The site on proteasome assembly chaperone 3 from Chalcidoidea asks a binder to cover hydrophobic strand residues while accommodating the acids and bases around them. Here the binder was an antibody Fv.

Target: MLSKSCAVIINDNHTDIVVNVYSNRVFLVLSQYKKLGSLVTVAKESVLREFNSDVYSTKVIFGKDEPEIHAASRYIAGELNFDKPLLVSICLKDFQVETLRAVVKAVKKIKPS

Starting design: VH: QVQLVQSGAEVKKPGSSVKVSCKASGGSISDSVISWVRQAPGQGLEWMGWILPIIGLTNYAQKFQGRVIITADESSNTAYMELNSLKSEDTAVYYCAKPQEIRNPYTGDYSEEGLGIWGQGTMVTVSS VL: DIVLTQTPLSLPVSLGDQASISCRSSQSLLDSSGNSYLHWYLQKPGQSPKLLIYKVSNRLSGVPDRFSGSGSGTDFTLKISRVEAEDLGVYFCSQDGLDGIVTFGAGTKLELK

Modelled complex:
Amino acid sequence: MLSKSCAVIINDNHTDIVVNVYSNRVFLVLSQYKKLGSLVTVAKESVLREFNSDVYSTKVIFGKDEPEIHAASRYIAGELNFDKPLLVSICLKDFQVETLRAVVKAVKKIKPS
Amino acid sequence: QVQLVQSGAEVKKPGSSVKVSCKASGGSISDSVISWVRQAPGQGLEWMGWILPIIGLTNYAQKFQGRVIITADESSNTAYMELNSLKSEDTAVYYCAKPQEIRNPYTGDYSEEGLGIWGQGTMVTVSS
Amino acid sequence: DIVLTQTPLSLPVSLGDQASISCRSSQSLLDSSGNSYLHWYLQKPGQSPKLLIYKVSNRLSGVPDRFSGSGSGTDFTLKISRVEAEDLGVYFCSQDGLDGIVTFGAGTKLELK
């Protein structure tokens, strides 16, 4: 398991970010309250490979199930484009576009290429 | 349809340990949070902890921290709960449970809600 | 810690009566989208608990429409419009939306007068 972390300030909120790379998936922790938020699994849906587009399925497997969490998880997965399925722990104050962009930027700085 | 089948009843002496198994059929436990809940005779339900098998992530109730070990074996589709340093007040029925999968009809998104699927329970009796 | 308080602890009824069971949370279960993460279970003698209602008011498939849940935030109610013999047992409320933990109420025994 490879593990990298950082702490950033997003809209005056201290934000802890952890990227843990397992053999079978990536576990991404996004925490603004030092809490384990909602746990969301994110996977690419691709039955036939003739289409040139990524479709993501999401499932909240524990915690709060809000439409914004599903949308945020799909956005984060699409922007980060890991080569493994994503498990994300999300505990964010808000899911505004500017917050998600800042999160993606911070994760990209610690994500290996 | 997912089913959870638990190991049989056990009688234990104080100070010993017990390990209860919970085998799933009809679906995988790998990407679901599996909870363990106990119920002492005539009492209510008490959550002990959960595991997410795919990465081995656990969360324990503070009361059981240091005494409970929850594990899973993905290849056998089985979760385990081990409770150490048993006392007479640990006499209870021990359940494993997993959430109910729900599909949002408007978005098509899935979630797992509540504890919709329960094992049959395992009676553990602790007596001298 | 989050405490769920159920009232009454014992509810004697006649068949055909309306029954009402209360659950009060020590902390708000409300999220930013207006959802509350409170669930209702029925346990019949000698059986495992059975999930009836998730997220306050959503009946599982196969649960009769005489069961209805309501409430928000800290105060929740389960109603049975016409009690039948199969409804007798112990009802539990539960939360799983806060702090990565699961909490149960103490239970309400629905029993014949």

All structures and outcomes were computed, not measured, with each effect taken from a comparison of predicted interfaces. Numbering is sequential along each chain. Binder residues are marked HC (heavy chain) or LC (light chain), and unmarked residues belong to the target. Each trial was made on the baseline, the best design up to that point, and compared with it.

## Trial 1: LC N35Y

LC N35Y, in CDR-L1, was predicted to bind on par with the baseline. The asparagine only grazed D65, and the tyrosine grazed D65 and P67. The larger ring apparently found little to rest against, and was not kept.

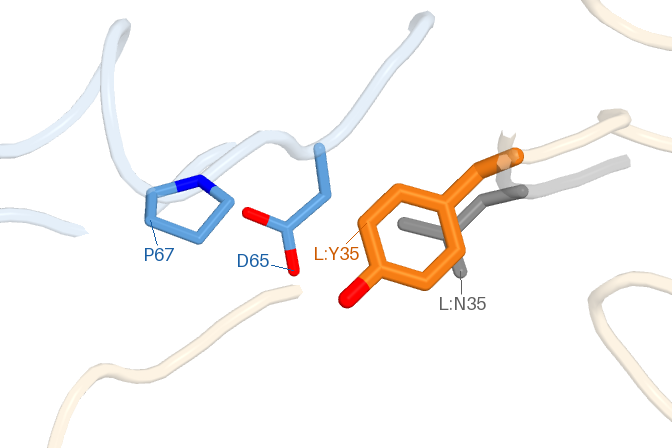
LC N35Y near target D65 and P67, with the old side chain gray, the new one orange and target residues blue. Dashes in these pictures mark polar contacts in a single prediction; a bond that most other predictions lack is treated as absent in the text.

## Trial 2: HC G116A

The HC G116A variant was expected to gain affinity, and became the baseline. Neither residue at this CDR-H3 position held steady contact with the target. Elsewhere, HC L57 reached L39 and HC E112 gained a salt bridge to K59, while LC D31 left K64. Alanine restricts backbone freedom and may have steadied the loop.

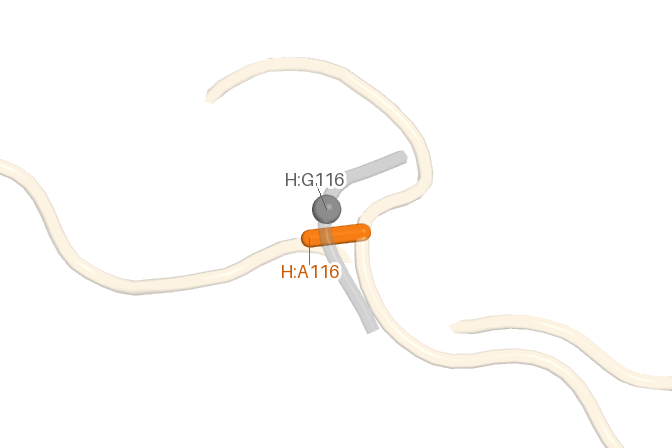
HC G116A, with no target residue close enough to draw.

## Trial 3: LC G97S

Carrying LC G97S, the binder was essentially unchanged in predicted binding. This CDR-L3 glycine brushed G63 and K64, whereas serine brushed only K64, and LC D99 lost its salt bridge to K35. The hydroxyl offered no evident benefit, and glycine stayed.

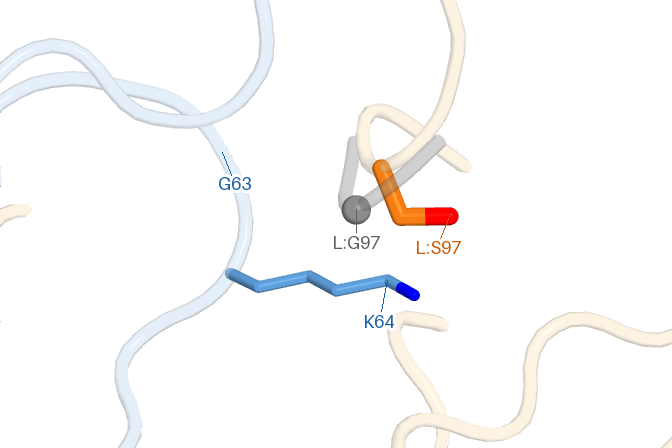
LC G97S near target G63 and K64.

## Trial 4: HC L52F

All told, the HC L52F variant bound more weakly in the model. The CDR-H2 leucine lay against I61 and L87, and phenylalanine kept both while adding T41. The extra contact does not explain the decline, though a rigid ring may have fitted this hydrophobic patch less well.

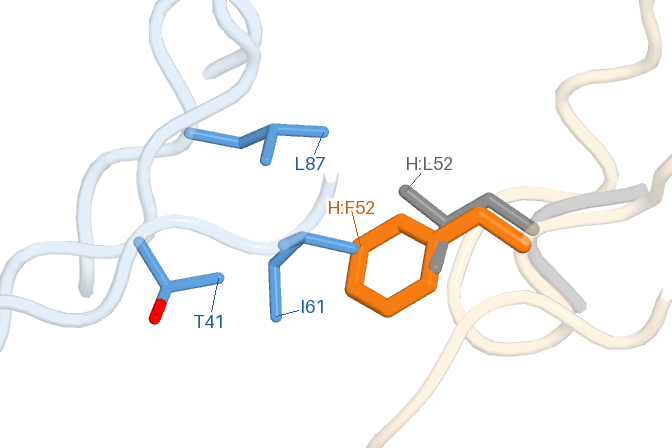
HC L52F with target T41, I61 and L87.

## Trial 5: HC L52S

On this prediction, HC L52S would make binding far weaker. With serine replacing the leucine against I61 and L87, the complex could not be modelled reliably. Together with the phenylalanine result, this suggested a need for both hydrophobicity and a leucine-like shape.

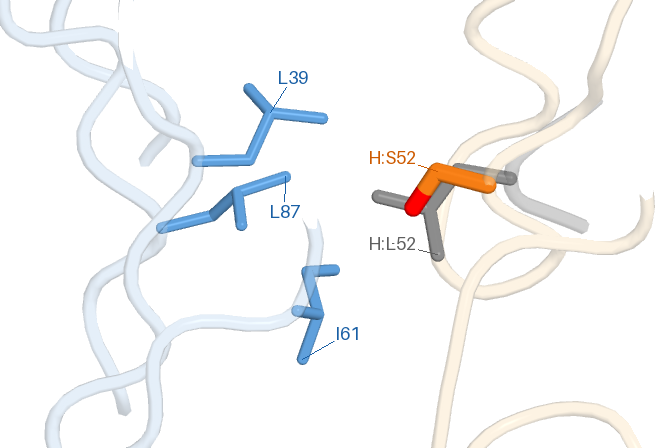
HC L52S with target L39, I61 and L87.

## Trial 6: HC I55N

The computed effect of HC I55N was detrimental. The CDR-H2 isoleucine nestled among Y22, R25, F27 and L87, but asparagine only skimmed F27 and L87. LC Y37 also lost its packing against D65. A polar amide was probably a poor cover for this largely nonpolar surface.

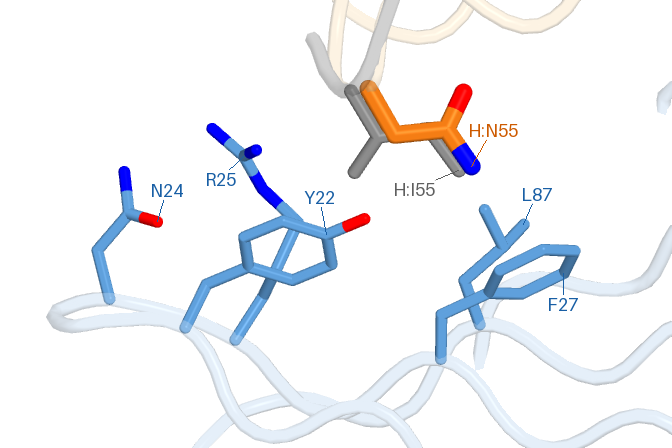
HC I55N with target Y22, N24, R25, F27 and L87.

## Trial 7: HC V33F

HC V33F left the binder likely far looser than the baseline in the prediction. The CDR-H1 valine rested on F62, whereas the phenylalanine variant had no trustworthy binding arrangement. The space may have been too tight for a ring.

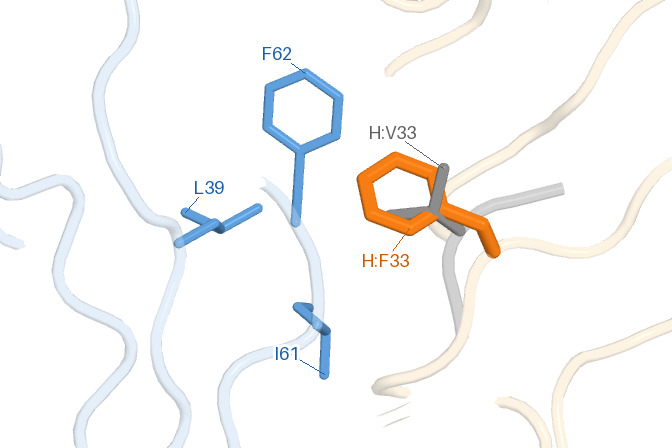
HC V33F with target L39, I61 and F62.

## Trial 8: HC E101D

The HC E101D variant was expected to lose affinity. The CDR-H3 glutamate both lay along K59 and formed a salt bridge with it, while aspartate kept only the bridge. LC D31 regained K64, and LC Y37 lost its packing against D65. Side-chain length seemed to matter as well as charge.

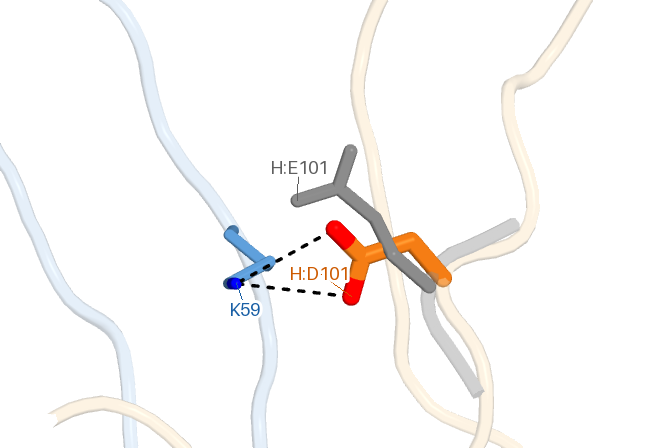
HC E101D beside target K59.

## Trial 9: LC D31Y

Carrying LC D31Y, the binder improved in predicted binding and became the baseline. The CDR-L1 aspartate had pressed against the similarly charged E66, whereas tyrosine leaned on K64. LC S33, LC N35 and LC Y37 gained hydrogen bonds to E66, while LC S32 lost its backbone bond there. Removing the repulsion plausibly let the loop settle around E66.

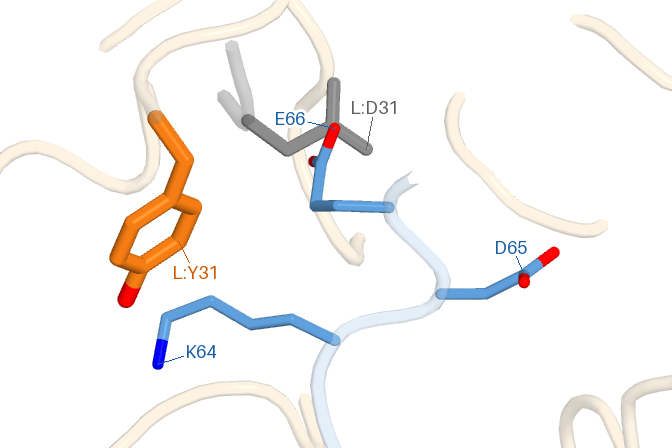
LC D31Y with target K64, D65 and E66.

## Trial 10: HC I54P

Overall, the HC I54P variant was computed to bind more weakly. The CDR-H2 isoleucine touched N24 and R25 and made a backbone hydrogen bond to N24, but proline retained only R25. Its missing amide hydrogen and constrained backbone could each account for this.

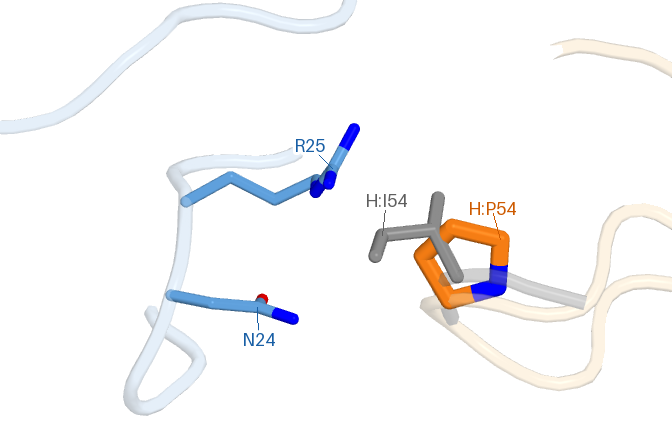
HC I54P with target N24 and R25.

## Trial 11: HC D109G

On this prediction, HC D109G would weaken binding. The CDR-H3 aspartate sat against H70 and formed a salt bridge with R74, while glycine merely brushed T58 and H70. New contacts from HC N104 to D65 and from HC T107 to D65 and E66 apparently could not replace this hold on the helix.

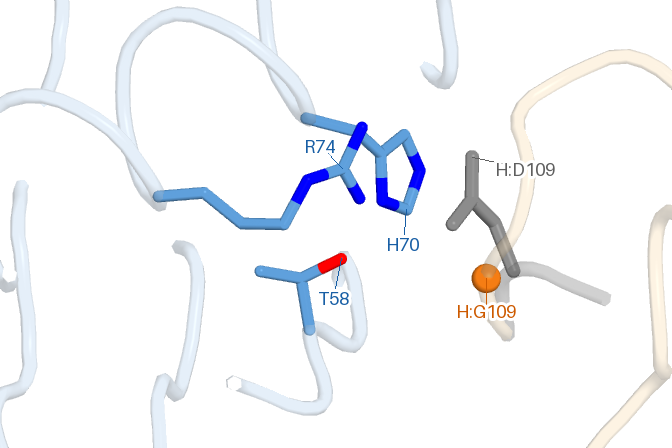
HC D109G with target T58, H70 and R74.

## Trial 12: LC D96W

The modelled effect of LC D96W was neutral. Aspartate and tryptophan at this CDR-L3 position both contacted F62, and the indole found no further partner. The position seemed tolerant, and aspartate was retained.

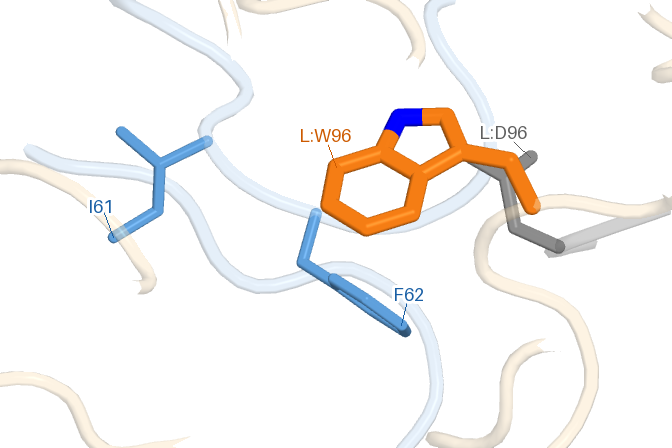
LC D96W with target I61 and F62.

## Trial 13: HC E113W

HC E113W was predicted to bind more loosely than the baseline. The CDR-H3 glutamate had sat near the like charge of D65. Tryptophan lay against D65 instead, but LC K55 lost its salt bridge to that residue. The bulky ring may have disrupted this pairing, outweighing any relief from repulsion.

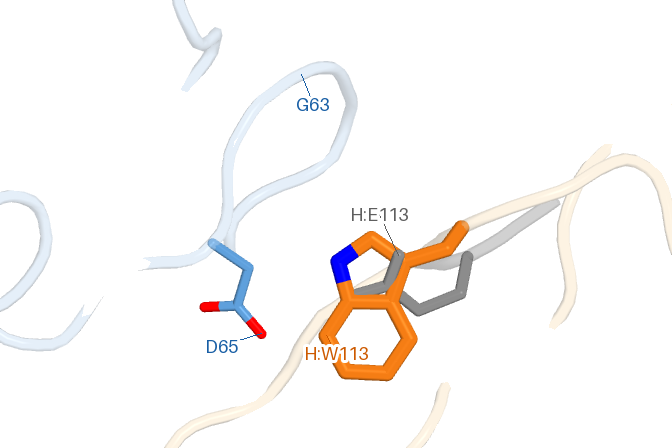
HC E113W with target G63 and D65.

## Trial 14: HC E113I

The HC E113I variant was expected to gain affinity, and became the baseline. Isoleucine also exchanged the like-charge encounter for contact with D65, but the LC K55 salt bridge survived, and LC N35 gained packing against E66. A neutral residue therefore seemed to help here when it was compact enough.

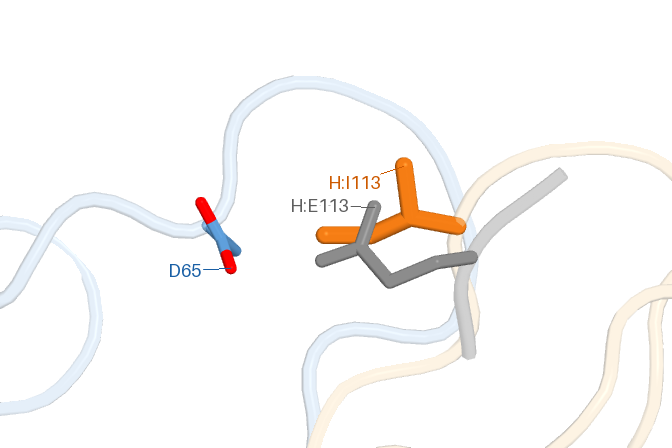
HC E113I beside target D65.

## Trial 15: LC Y31R

Carrying LC Y31R, the binder was severely impaired in predicted binding. In this baseline, the tyrosine spanned K64, E66 and E68 and hydrogen-bonded to E68. Arginine touched only K64, bringing positive charges together, and LC G97 lost its backbone hydrogen bond to K64. Given the earlier aspartate, either charge appeared to meet a repelling neighbor here.

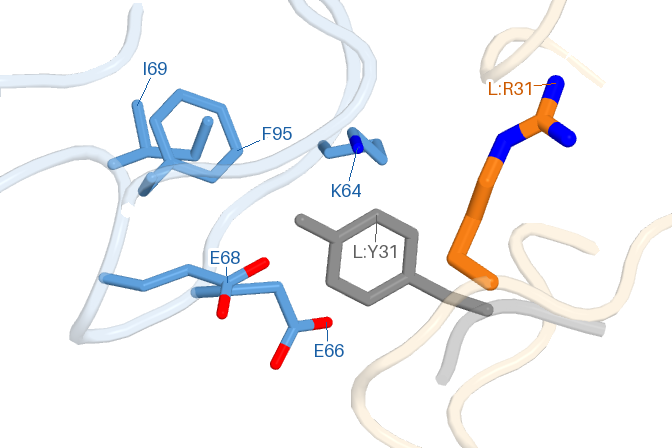
LC Y31R with target K64, E66, E68, I69 and F95.

## Trial 16: HC S111D

All told, the HC S111D variant bound no differently in the model. The CDR-H3 serine touched and hydrogen-bonded to D65. Aspartate bonded to H70 and the V60 backbone and lay against V60 and D65, close to the latter's negative charge. HC N104 gained a bond to the D65 backbone, but HC Y110 lost its K59 contact and V60 backbone bond, and HC E112 lost its K59 salt bridge. Gains and losses seemingly cancelled, so serine stayed.

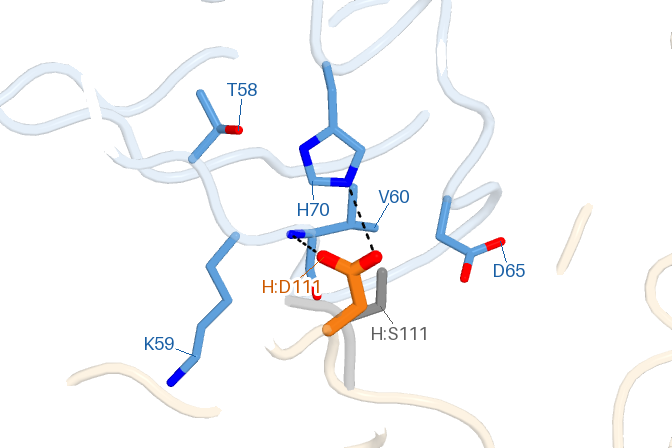
HC S111D with target T58, K59, V60, D65 and H70.

## The resulting design

The best design carried HC G116A + LC D31Y + HC E113I. It was predicted to bind far better than the start, with a confidently modelled interface.

Final design: VH: QVQLVQSGAEVKKPGSSVKVSCKASGGSISDSVISWVRQAPGQGLEWMGWILPIIGLTNYAQKFQGRVIITADESSNTAYMELNSLKSEDTAVYYCAKPQEIRNPYTGDYSEIGLAIWGQGTMVTVSS VL: DIVLTQTPLSLPVSLGDQASISCRSSQSLLYSSGNSYLHWYLQKPGQSPKLLIYKVSNRLSGVPDRFSGSGSGTDFTLKISRVEAEDLGVYFCSQDGLDGIVTFGAGTKLELK

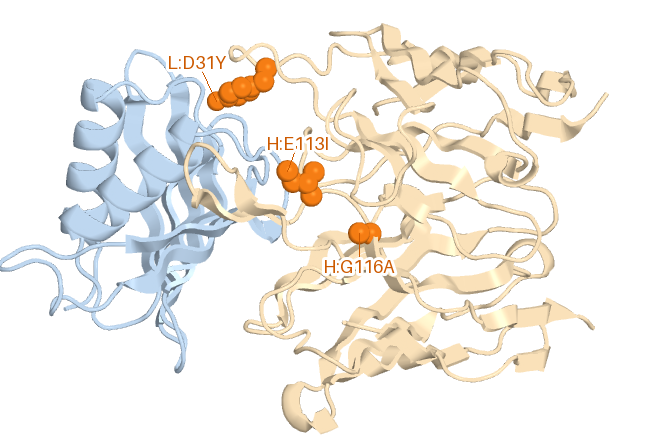
The final complex, with the target pale blue, the binder pale orange and side chains differing from the start as orange spheres.

## What the target wants

The predictions favor aliphatic side chains on the hydrophobic strands: HC V33 against I61 and F62, HC L52 against I61 and L87, and HC I55 among Y22, F27 and L87. Aromatic replacements at the first two and polar ones at the last two fared poorly. HC W50 and HC L57 completed this cover but were not varied, and HC I54 was preferred to proline.

They also favor acids facing basic residues, with the longer glutamate at HC 101 for K59 and aspartate at HC 109 for R74. HC Y110 and HC E112 paired with the V60 backbone, and alanine at HC 116 seemed to help indirectly.

Along the stretch from K64 to E68, the predictions favor neutral partners sized to fit: tyrosine at LC 31 and isoleucine at HC 113. They argue against either charge at LC 31, an acid at HC 113, and bulk that disturbs the salt bridge from LC K55 to D65.